# Fitting an antibody to a helical face of a Rap1a protein

Covering a greasy patch sheds ordered water, but covering a charge is costly unless a partner replaces the water it loses. The target here, a Rap1a immunity protein domain-containing protein from Methylophaga thiooxydans, poses both challenges: its largely helical site mixes leucines and phenylalanines with lysine and acidic residues.

Target sequence: MFKSSLVFIGVLYVSHSATLLAENKQCELIAGLTGDYYVQRLEGKTQQQLESETPSEFANLDFLRTIDLAINLAFSFSPDKTETEVEEMVFASCIKNQQ

Starting antibody Fv: VH: EVQLVQSGAEVKKPGASVKVSCKASGYTFTDSIMYWVRQAPGQGLEWIGEILPKSGETNFNEKFKSRATLTVDTSTSTAYLELSSLRSEDTAVYYCARYYFFNYWGQGTLVTVSS VL: DIQMTQSPSSLSASVGDRVTITCKASQNIFMTLAWFQQKPGKAPKGLIRSVRSLLSGVPSRFSGSGSGTDFTLTISSLQPEDFATYYCQQSNFNTTTFGQGTKVEIK

In silico complex, binder last:
Amino acid sequence: MFKSSLVFIGVLYVSHSATLLAENKQCELIAGLTGDYYVQRLEGKTQQQLESETPSEFANLDFLRTIDLAINLAFSFSPDKTETEVEEMVFASCIKNQQ
Amino acid sequence: EVQLVQSGAEVKKPGASVKVSCKASGYTFTDSIMYWVRQAPGQGLEWIGEILPKSGETNFNEKFKSRATLTVDTSTSTAYLELSSLRSEDTAVYYCARYYFFNYWGQGTLVTVSS
Amino acid sequence: DIQMTQSPSSLSASVGDRVTITCKASQNIFMTLAWFQQKPGKAPKGLIRSVRSLLSGVPSRFSGSGSGTDFTLTISSLQPEDFATYYCQQSNFNTTTFGQGTKVEIK
Repeated sequence: MFKSSLVFIGVLYVSHSATLLAENKQCELIAGLTGDYYVQRLEGKTQQQLESETPSEFANLDFLRTIDLAINLAFSFSPDKTETEVEEMVFASCIKNQQ
Repeated sequence: EVQLVQSGAEVKKPGASVKVSCKASGYTFTDSIMYWVRQAPGQGLEWIGEILPKSGETNFNEKFKSRATLTVDTSTSTAYLELSSLRSEDTAVYYCARYYFFNYWGQGTLVTVSS
Repeated sequence: DIQMTQSPSSLSASVGDRVTITCKASQNIFMTLAWFQQKPGKAPKGLIRSVRSLLSGVPSRFSGSGSGTDFTLTISSLQPEDFATYYCQQSNFNTTTFGQGTKVEIK
């Protein structure tokens, strides 16, 4: 299973003048990735398993930071949260940090 | 609850313009991208463009870039699509949406362009 | 520009059948793929985002798979309410592209 965020995140972090629109799309992407990893955590995957499933052809520093962030966030939530709750919390936090 | 409520159906002649509104409620309007999509009768979904209300920044499908204008009024939490130089091919249902992450769509606005 | 091609364009199936719809991207989109359902006269409804993540309220008979350029939506046991047109969609930082749709008709 491959992550859809790799090229997006790399593009955003390479651009020092990224627009607020592009940053908002980044927040949507990070929230979605965190939700997906969170569901996989609930299904029994470990953090190490999720990290090892990252395709090696995406050796981009910004990608690695984004994946690490999403996985770390997914393991920081109480497991009684729904995927939707996790995604909304991550999105809101990401948007708030842009200001 | 999140709601996107669009303006009513429009009938226009070729060469005219139309302005469709989309009033949002139940979320922080300025923080979320508003997407605009249309669907001609019997056809598939076609992306027109998107706008971030906080900044007014936009992206457009190149097909529409010369004729479409996206704006917002943050005081009323309302987004607007204006499409100019209308042709019969522009007859379609027009939707506003927050669909990728949040899955909310307006009810659609039928725009009919006929002579 | 990224083109999204769905197949088949339409299909007829019976209640209980396993239905598979494919979506092919003209270039690698990794996992930036969503699936939508649309019933006649209604706005589209999201089903799946990020290839396989079901949206809230979507029945578990829907599943998604794939990566890169080739993606699949599967309905494991077709129900009468699944009569609809299905669209795949990708979005990157600049553009959003829908597939042409797959109409599912119940026999």

Every structure here is a prediction, and each verdict on binding is computed from those models rather than measured. Numbering is sequential along each chain. Antibody residues are marked VH or VL, and unmarked residues belong to the target. Each mutant is compared with the parent, the best design up to that point.

## VH CDR2 and the L20–L21 patch

Problem: VH E57 packs on L20 and L21 and hydrogen-bonds to their backbone, while VH F101 grazes E87 and E88. What do VH E57→W and VH F101→L do?

Solution: The mutant is predicted to bind worse, and no reliable pose emerges. Tryptophan cannot accept hydrogen bonds as a carboxylate does, a plausible cause, though the two swaps are not separated.

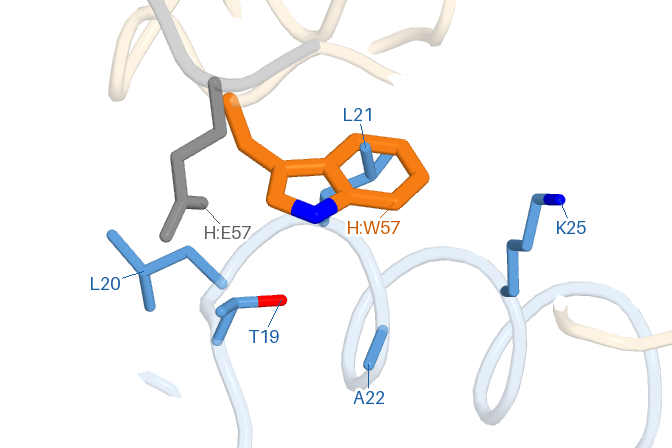
VH E57→W laid onto the parent's pose near L20 and L21, with the old side chain gray, the new one orange and target residues blue. Throughout, dashed lines are the polar contacts of just the one model drawn; a bond that most other predictions lack is treated as absent in the text.

Problem: What about VH E57→Y, at the same backbone contact, with VL T32→I, where threonine has no steady partner?

Solution: Computed binding goes down, again without a trustworthy pose. The shared loss of glutamate makes VH 57 the likelier culprit.

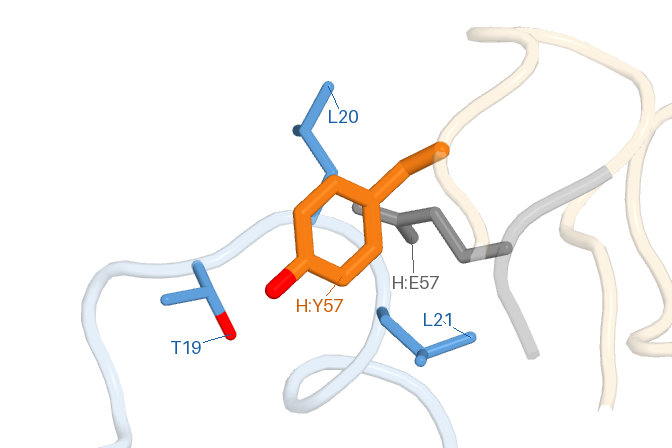
VH E57→Y beside T19, L20 and L21.

## The VL loops and the F91 side

Problem: VL M31 makes no lasting contact, and the backbone of VL N92 hydrogen-bonds to K25. How do VL M31→L and VL N92→Y fare?

Solution: Predicted binding is about the same, so the parent stays. The leucine brushes Y37, F63 and I67, the tyrosine hydrogen-bonds to N60, and VL F93 shifts from K25 to Y13. Gains and losses may cancel.

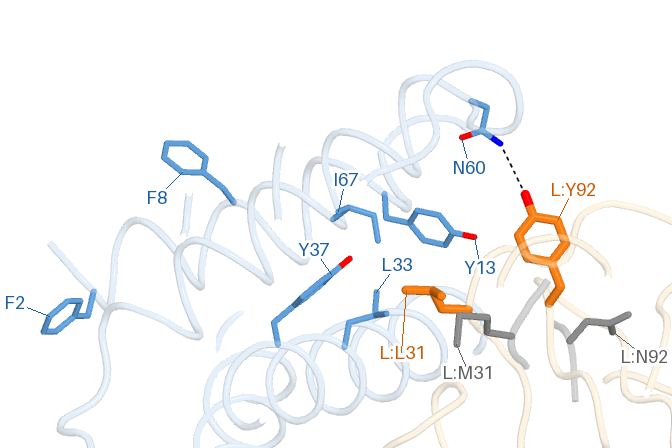
VL M31→L and VL N92→Y, with Y13, Y37, N60 and I67.

Problem: VH S32 only skims N24 and F91, and VH F102 has no steady contact. What follows from VH S32→F and VH F102→L?

Solution: This mutant is predicted to bind better and becomes the parent. VH F32 packs on F91, while VH L102 just reaches T84. Elsewhere, VL S91 bonds to K25 and VL F93 packs on A22. Pairing two aromatic rings probably helps, though neither swap is tested alone.

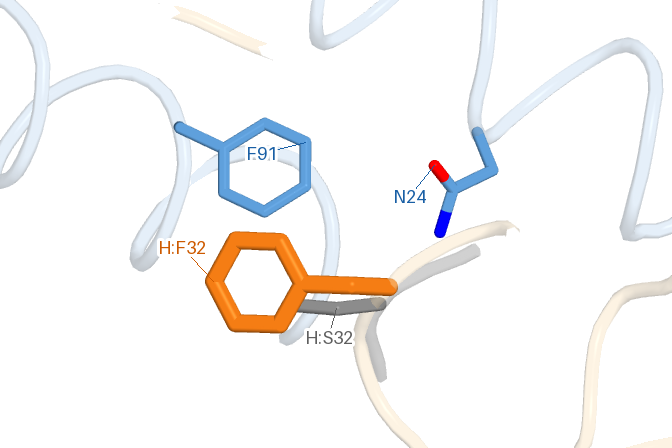
VH S32→F next to N24 and F91.

Problem: VH S55 rests on L20, and VH Y99 has no regular partner. What is the effect of VH S55→N with VH Y99→M?

Solution: Computed binding goes up, and both swaps carry forward. VH N55 still rests on L20, now joined by VH K54, while VH M99 makes no steady contact. Fuller cover of L20 may contribute, but the contacts explain little.

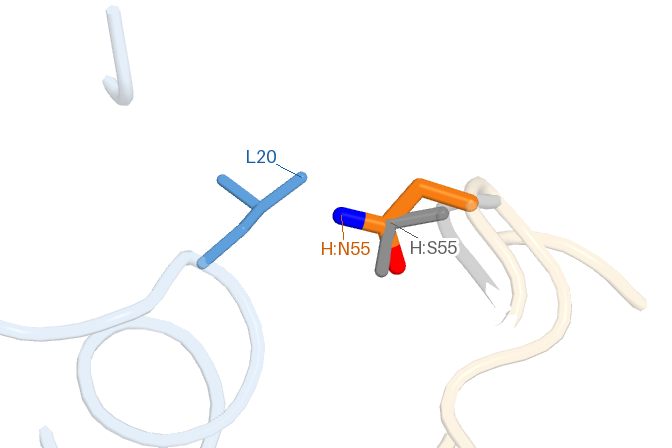
VH S55→N beside L20.

## The central helix and its acidic neighbors

Problem: VH Y100 packs on E28, and VL F93 lies against Y13, V14, A22, K25 and Q26. What do VH Y100→L and VL F93→Y change?

Solution: Computed binding holds level, and the parent is kept. Leucine still packs on E28, while tyrosine only brushes L21, A22 and K25. The broad contact of VL F93 appears dispensable.

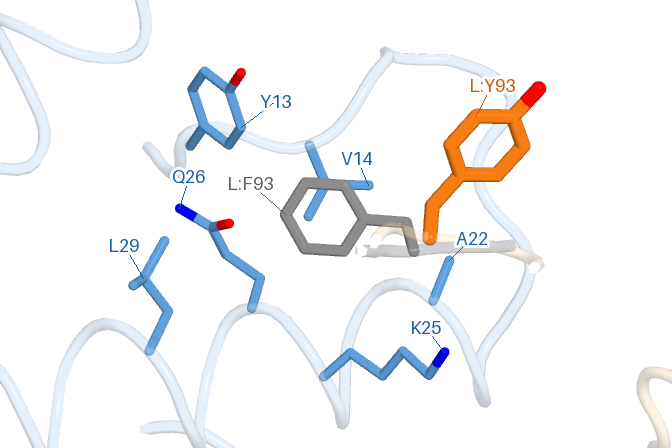
VL F93→Y among Y13, V14, A22, K25 and Q26.

Problem: VH F101 now packs on E87 and F91, and VL S50 lightly touches G32 and L33. How does VH F101→R with VL S50→G compare?

Solution: It is predicted to bind worse. Arginine packs on E87 without forming a salt bridge and leaves F91, while glycine grazes D36. VH Y100 picks up E87 and F91, but the bridge from VL R52 to D36 disappears. Losing the ring or loosening VL CDR2 could each be responsible.

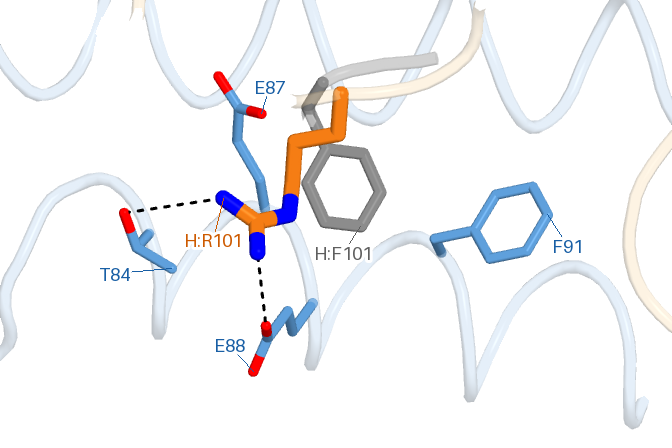
VH F101→R near E87, E88 and F91.

Problem: VL M31 now packs on L33 and F58, and VL R52 forms a salt bridge with D36. What happens with VL M31→K and VL R52→G?

Solution: Down goes the computed binding. Lysine keeps L33 but not F58, and glycine has no steady contact. A charge beside nonpolar residues may be costly, as may losing the arginine.

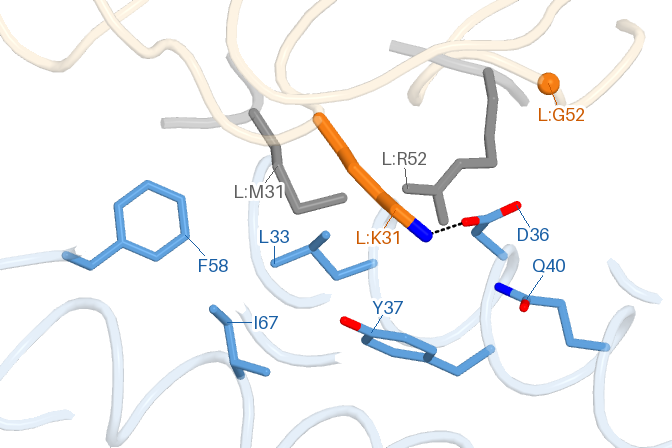
VL M31→K and VL R52→G, with L33, D36 and F58.

Problem: VL S50 skims G32 and L33, and VL N92 makes its backbone bond to K25. What comes of VL S50→D and VL N92→S?

Solution: Predicted binding is worse than the parent's. Aspartate barely reaches L29, G32 and L33, poor company for a charge. VL S92 loses its hold on K25, as does VL S91, suggesting that VL CDR3 has shifted.

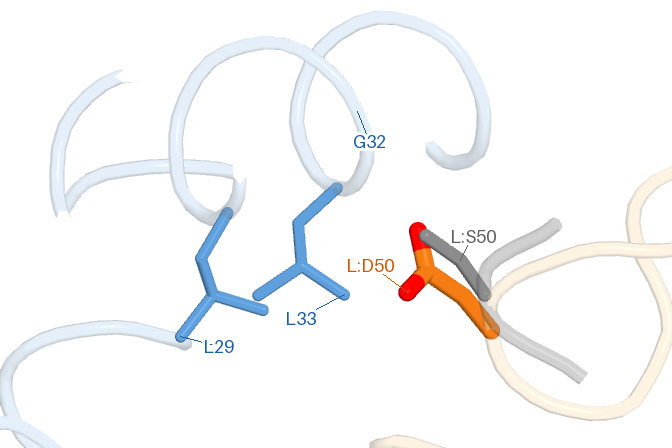
VL S50→D facing L29, G32 and L33.

## VH CDR2 and VL CDR3 around K25

Problem: VH E57 bonds to the L20–L21 backbone, and VL F93 spans Y13, V14, A22, K25 and Q26. What do VH E57→L and VL F93→W do together?

Solution: The mutant is predicted to bind far worse and yields no dependable pose. Leucine's side chain cannot hydrogen-bond, and the bulkier tryptophan may add strain.

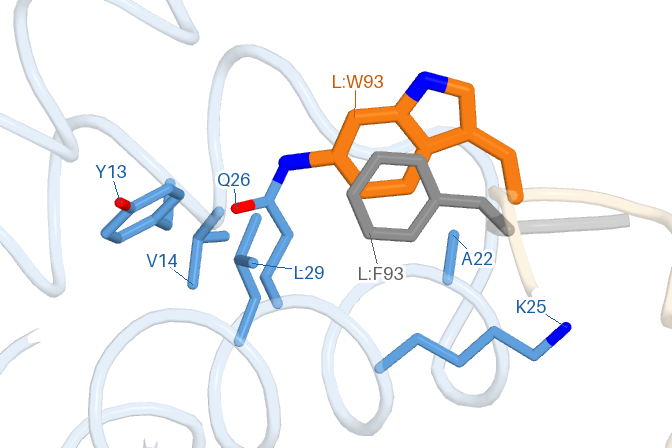
VL F93→W with Y13, A22, K25 and Q26.

Problem: VL F30 packs on Y13, F58, N60 and F63, while VL N92 bonds to K25. How do VL F30→I and VL N92→F perform?

Solution: Computed binding goes down. Isoleucine retains only F58 and F63, and VL F92 finds no steady partner. K25 loses its bond to VL S91 but gains one to the VL F93 backbone. Reduced cover of the aromatic patch and a rearranged loop are both plausible causes.

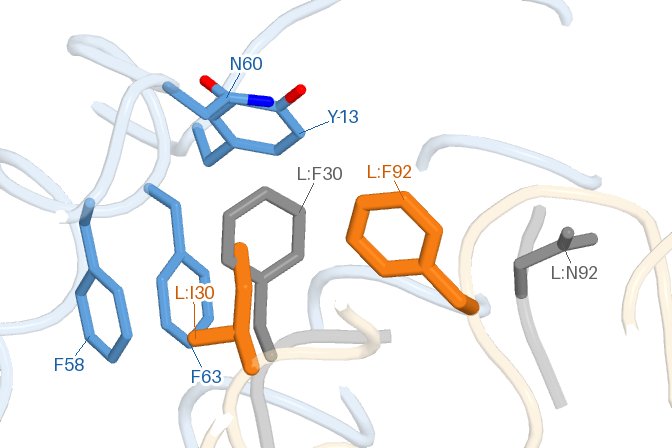
VL F30→I and VL N92→F near Y13, F58, N60 and F63.

Problem: VL S53 hydrogen-bonds to D36, and VL F93 reaches from Y13 to Q26. What do VL S53→T and VL F93→M bring?

Solution: There is no clear change in predicted binding, so neither is kept. Threonine preserves the hydroxyl and its bond to D36. Methionine packs on A22 and K25, which apparently suffices.

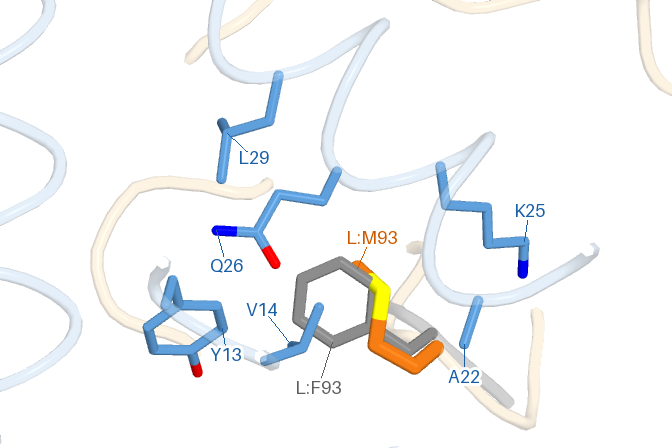
VL F93→M beside A22, K25 and Q26.

Problem: VH E57 holds the L20–L21 backbone, and VH N59 grazes L21 and K25. What results from VH E57→L with VH N59→Y?

Solution: Computed binding goes down sharply. Tyrosine packs on L21, but leucine merely brushes T19, L20 and L21, the backbone bonds vanish, and VH K54 leaves L20. Every mutant lacking VH E57 fares worse, suggesting that packing cannot replace those bonds.

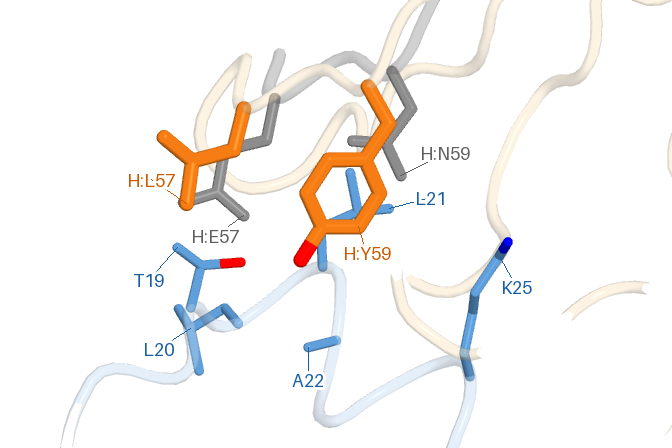
VH E57→L and VH N59→Y around T19, L20, L21 and K25.

## E28, L29 and the surrounding rim

Problem: VH Y100 lies on E28, and VL T32 barely reaches L29. What do VH Y100→Q and VL T32→F do?

Solution: The mutant is predicted to bind better and takes over as parent. Glutamine keeps the E28 packing and adds hydrogen bonds to N24 and E28, while phenylalanine packs on L29. Either match may explain the gain, which comes even though VL R52 loses its bridge to D36.

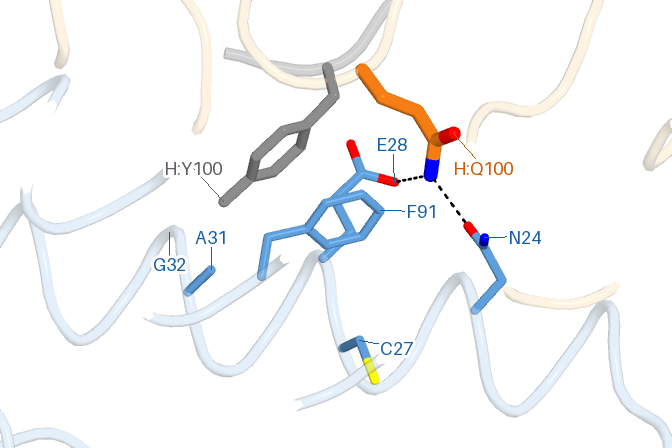
VH Y100→Q with N24, E28 and A31.

Problem: VL F32 packs on L29, and VL R52 now just touches Q40. How do VL F32→D and VL R52→P fare?

Solution: Predicted binding is far worse, and the antibody adopts a different pose. Aspartate hydrogen-bonds to N72, and proline has no steady contact. A carboxylate probably suits L29 poorly, and proline may distort VL CDR2.

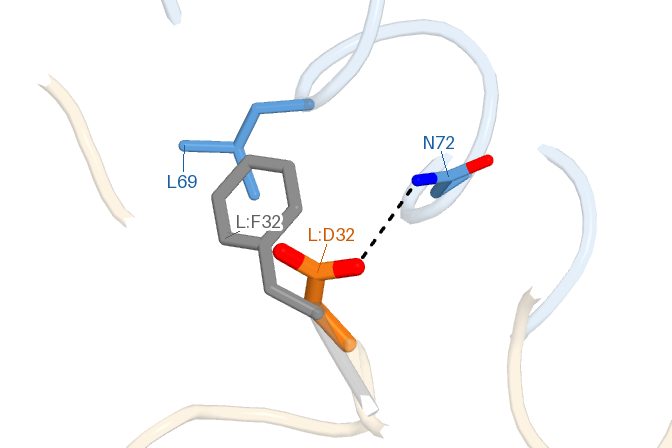
VL F32→D near L69 and N72, with the parent laid onto the new pose.

Problem: VH F101 packs on E28, A31, E87 and F91, while VL L55 has no steady contact. What follows from VH F101→L and VL L55→E?

Solution: Computed binding is essentially unchanged, and the parent stands. Leucine packs on E87, E88 and F91, glutamate finds no partner, and VL R52 regains its bridge to D36. A nonpolar side chain covering F91 seems sufficient, which points to VH E57→W as the cause of the earlier loss.

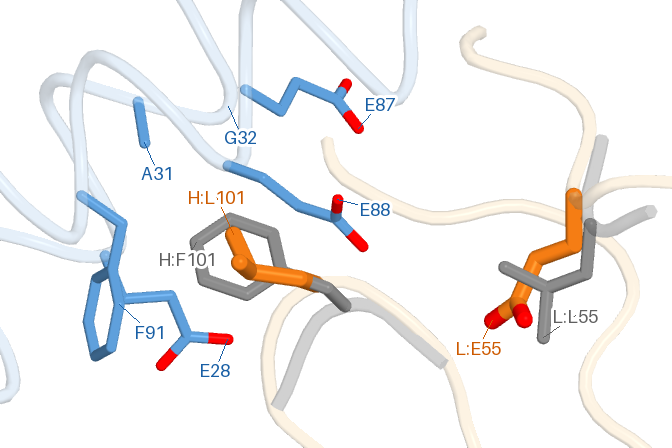
VH F101→L among E28, A31, E87, E88 and F91.

## The whole interface

The best design carries VH S32→F, VH S55→N, VH Y99→M, VH Y100→Q, VH F102→L and VL T32→F. It is predicted to bind far better than the start, with moderate confidence in the modelled interface.

Final sequences: VH: EVQLVQSGAEVKKPGASVKVSCKASGYTFTDFIMYWVRQAPGQGLEWIGEILPKNGETNFNEKFKSRATLTVDTSTSTAYLELSSLRSEDTAVYYCARMQFLNYWGQGTLVTVSS VL: DIQMTQSPSSLSASVGDRVTITCKASQNIFMFLAWFQQKPGKAPKGLIRSVRSLLSGVPSRFSGSGSGTDFTLTISSLQPEDFATYYCQQSNFNTTTFGQGTKVEIK

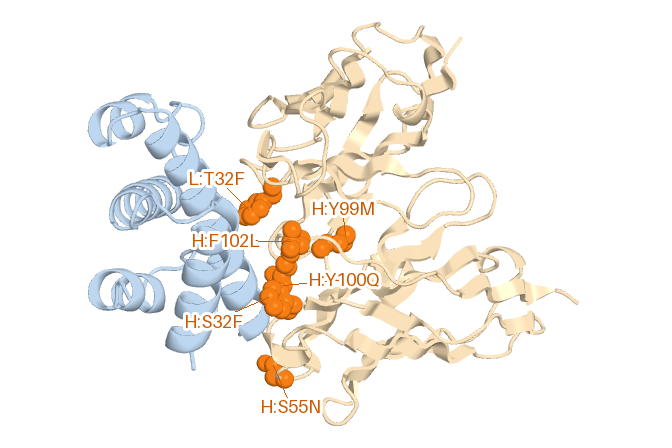
The final complex, with the target pale blue, the binder pale orange and side chains that differ from the start as orange spheres.

The predictions favor polar anchors along the central helix: glutamate at VH 57 for the L20–L21 backbone and glutamine at VH 100 for N24 and E28. Salt bridges from VH E50 to K25 and from VL R49 to E83 and E87 persist, though neither is tested. D36 takes a hydrogen bond from serine or threonine at VL 53.

Around these anchors, the models favor nonpolar cover: phenylalanine at VH 32 and phenylalanine or leucine at VH 101 for F91, phenylalanine at VL 32 for L29, and phenylalanine at VL 30 for F58 and F63. VL 93 tolerates tyrosine or methionine.

They disfavor replacing VH E57 with a hydrophobic residue, placing charges at VL 31, VL 32, VL 50 or VH 101, and putting glycine or proline into VL CDR2. Because all swaps come in pairs, these single-position preferences remain inferences.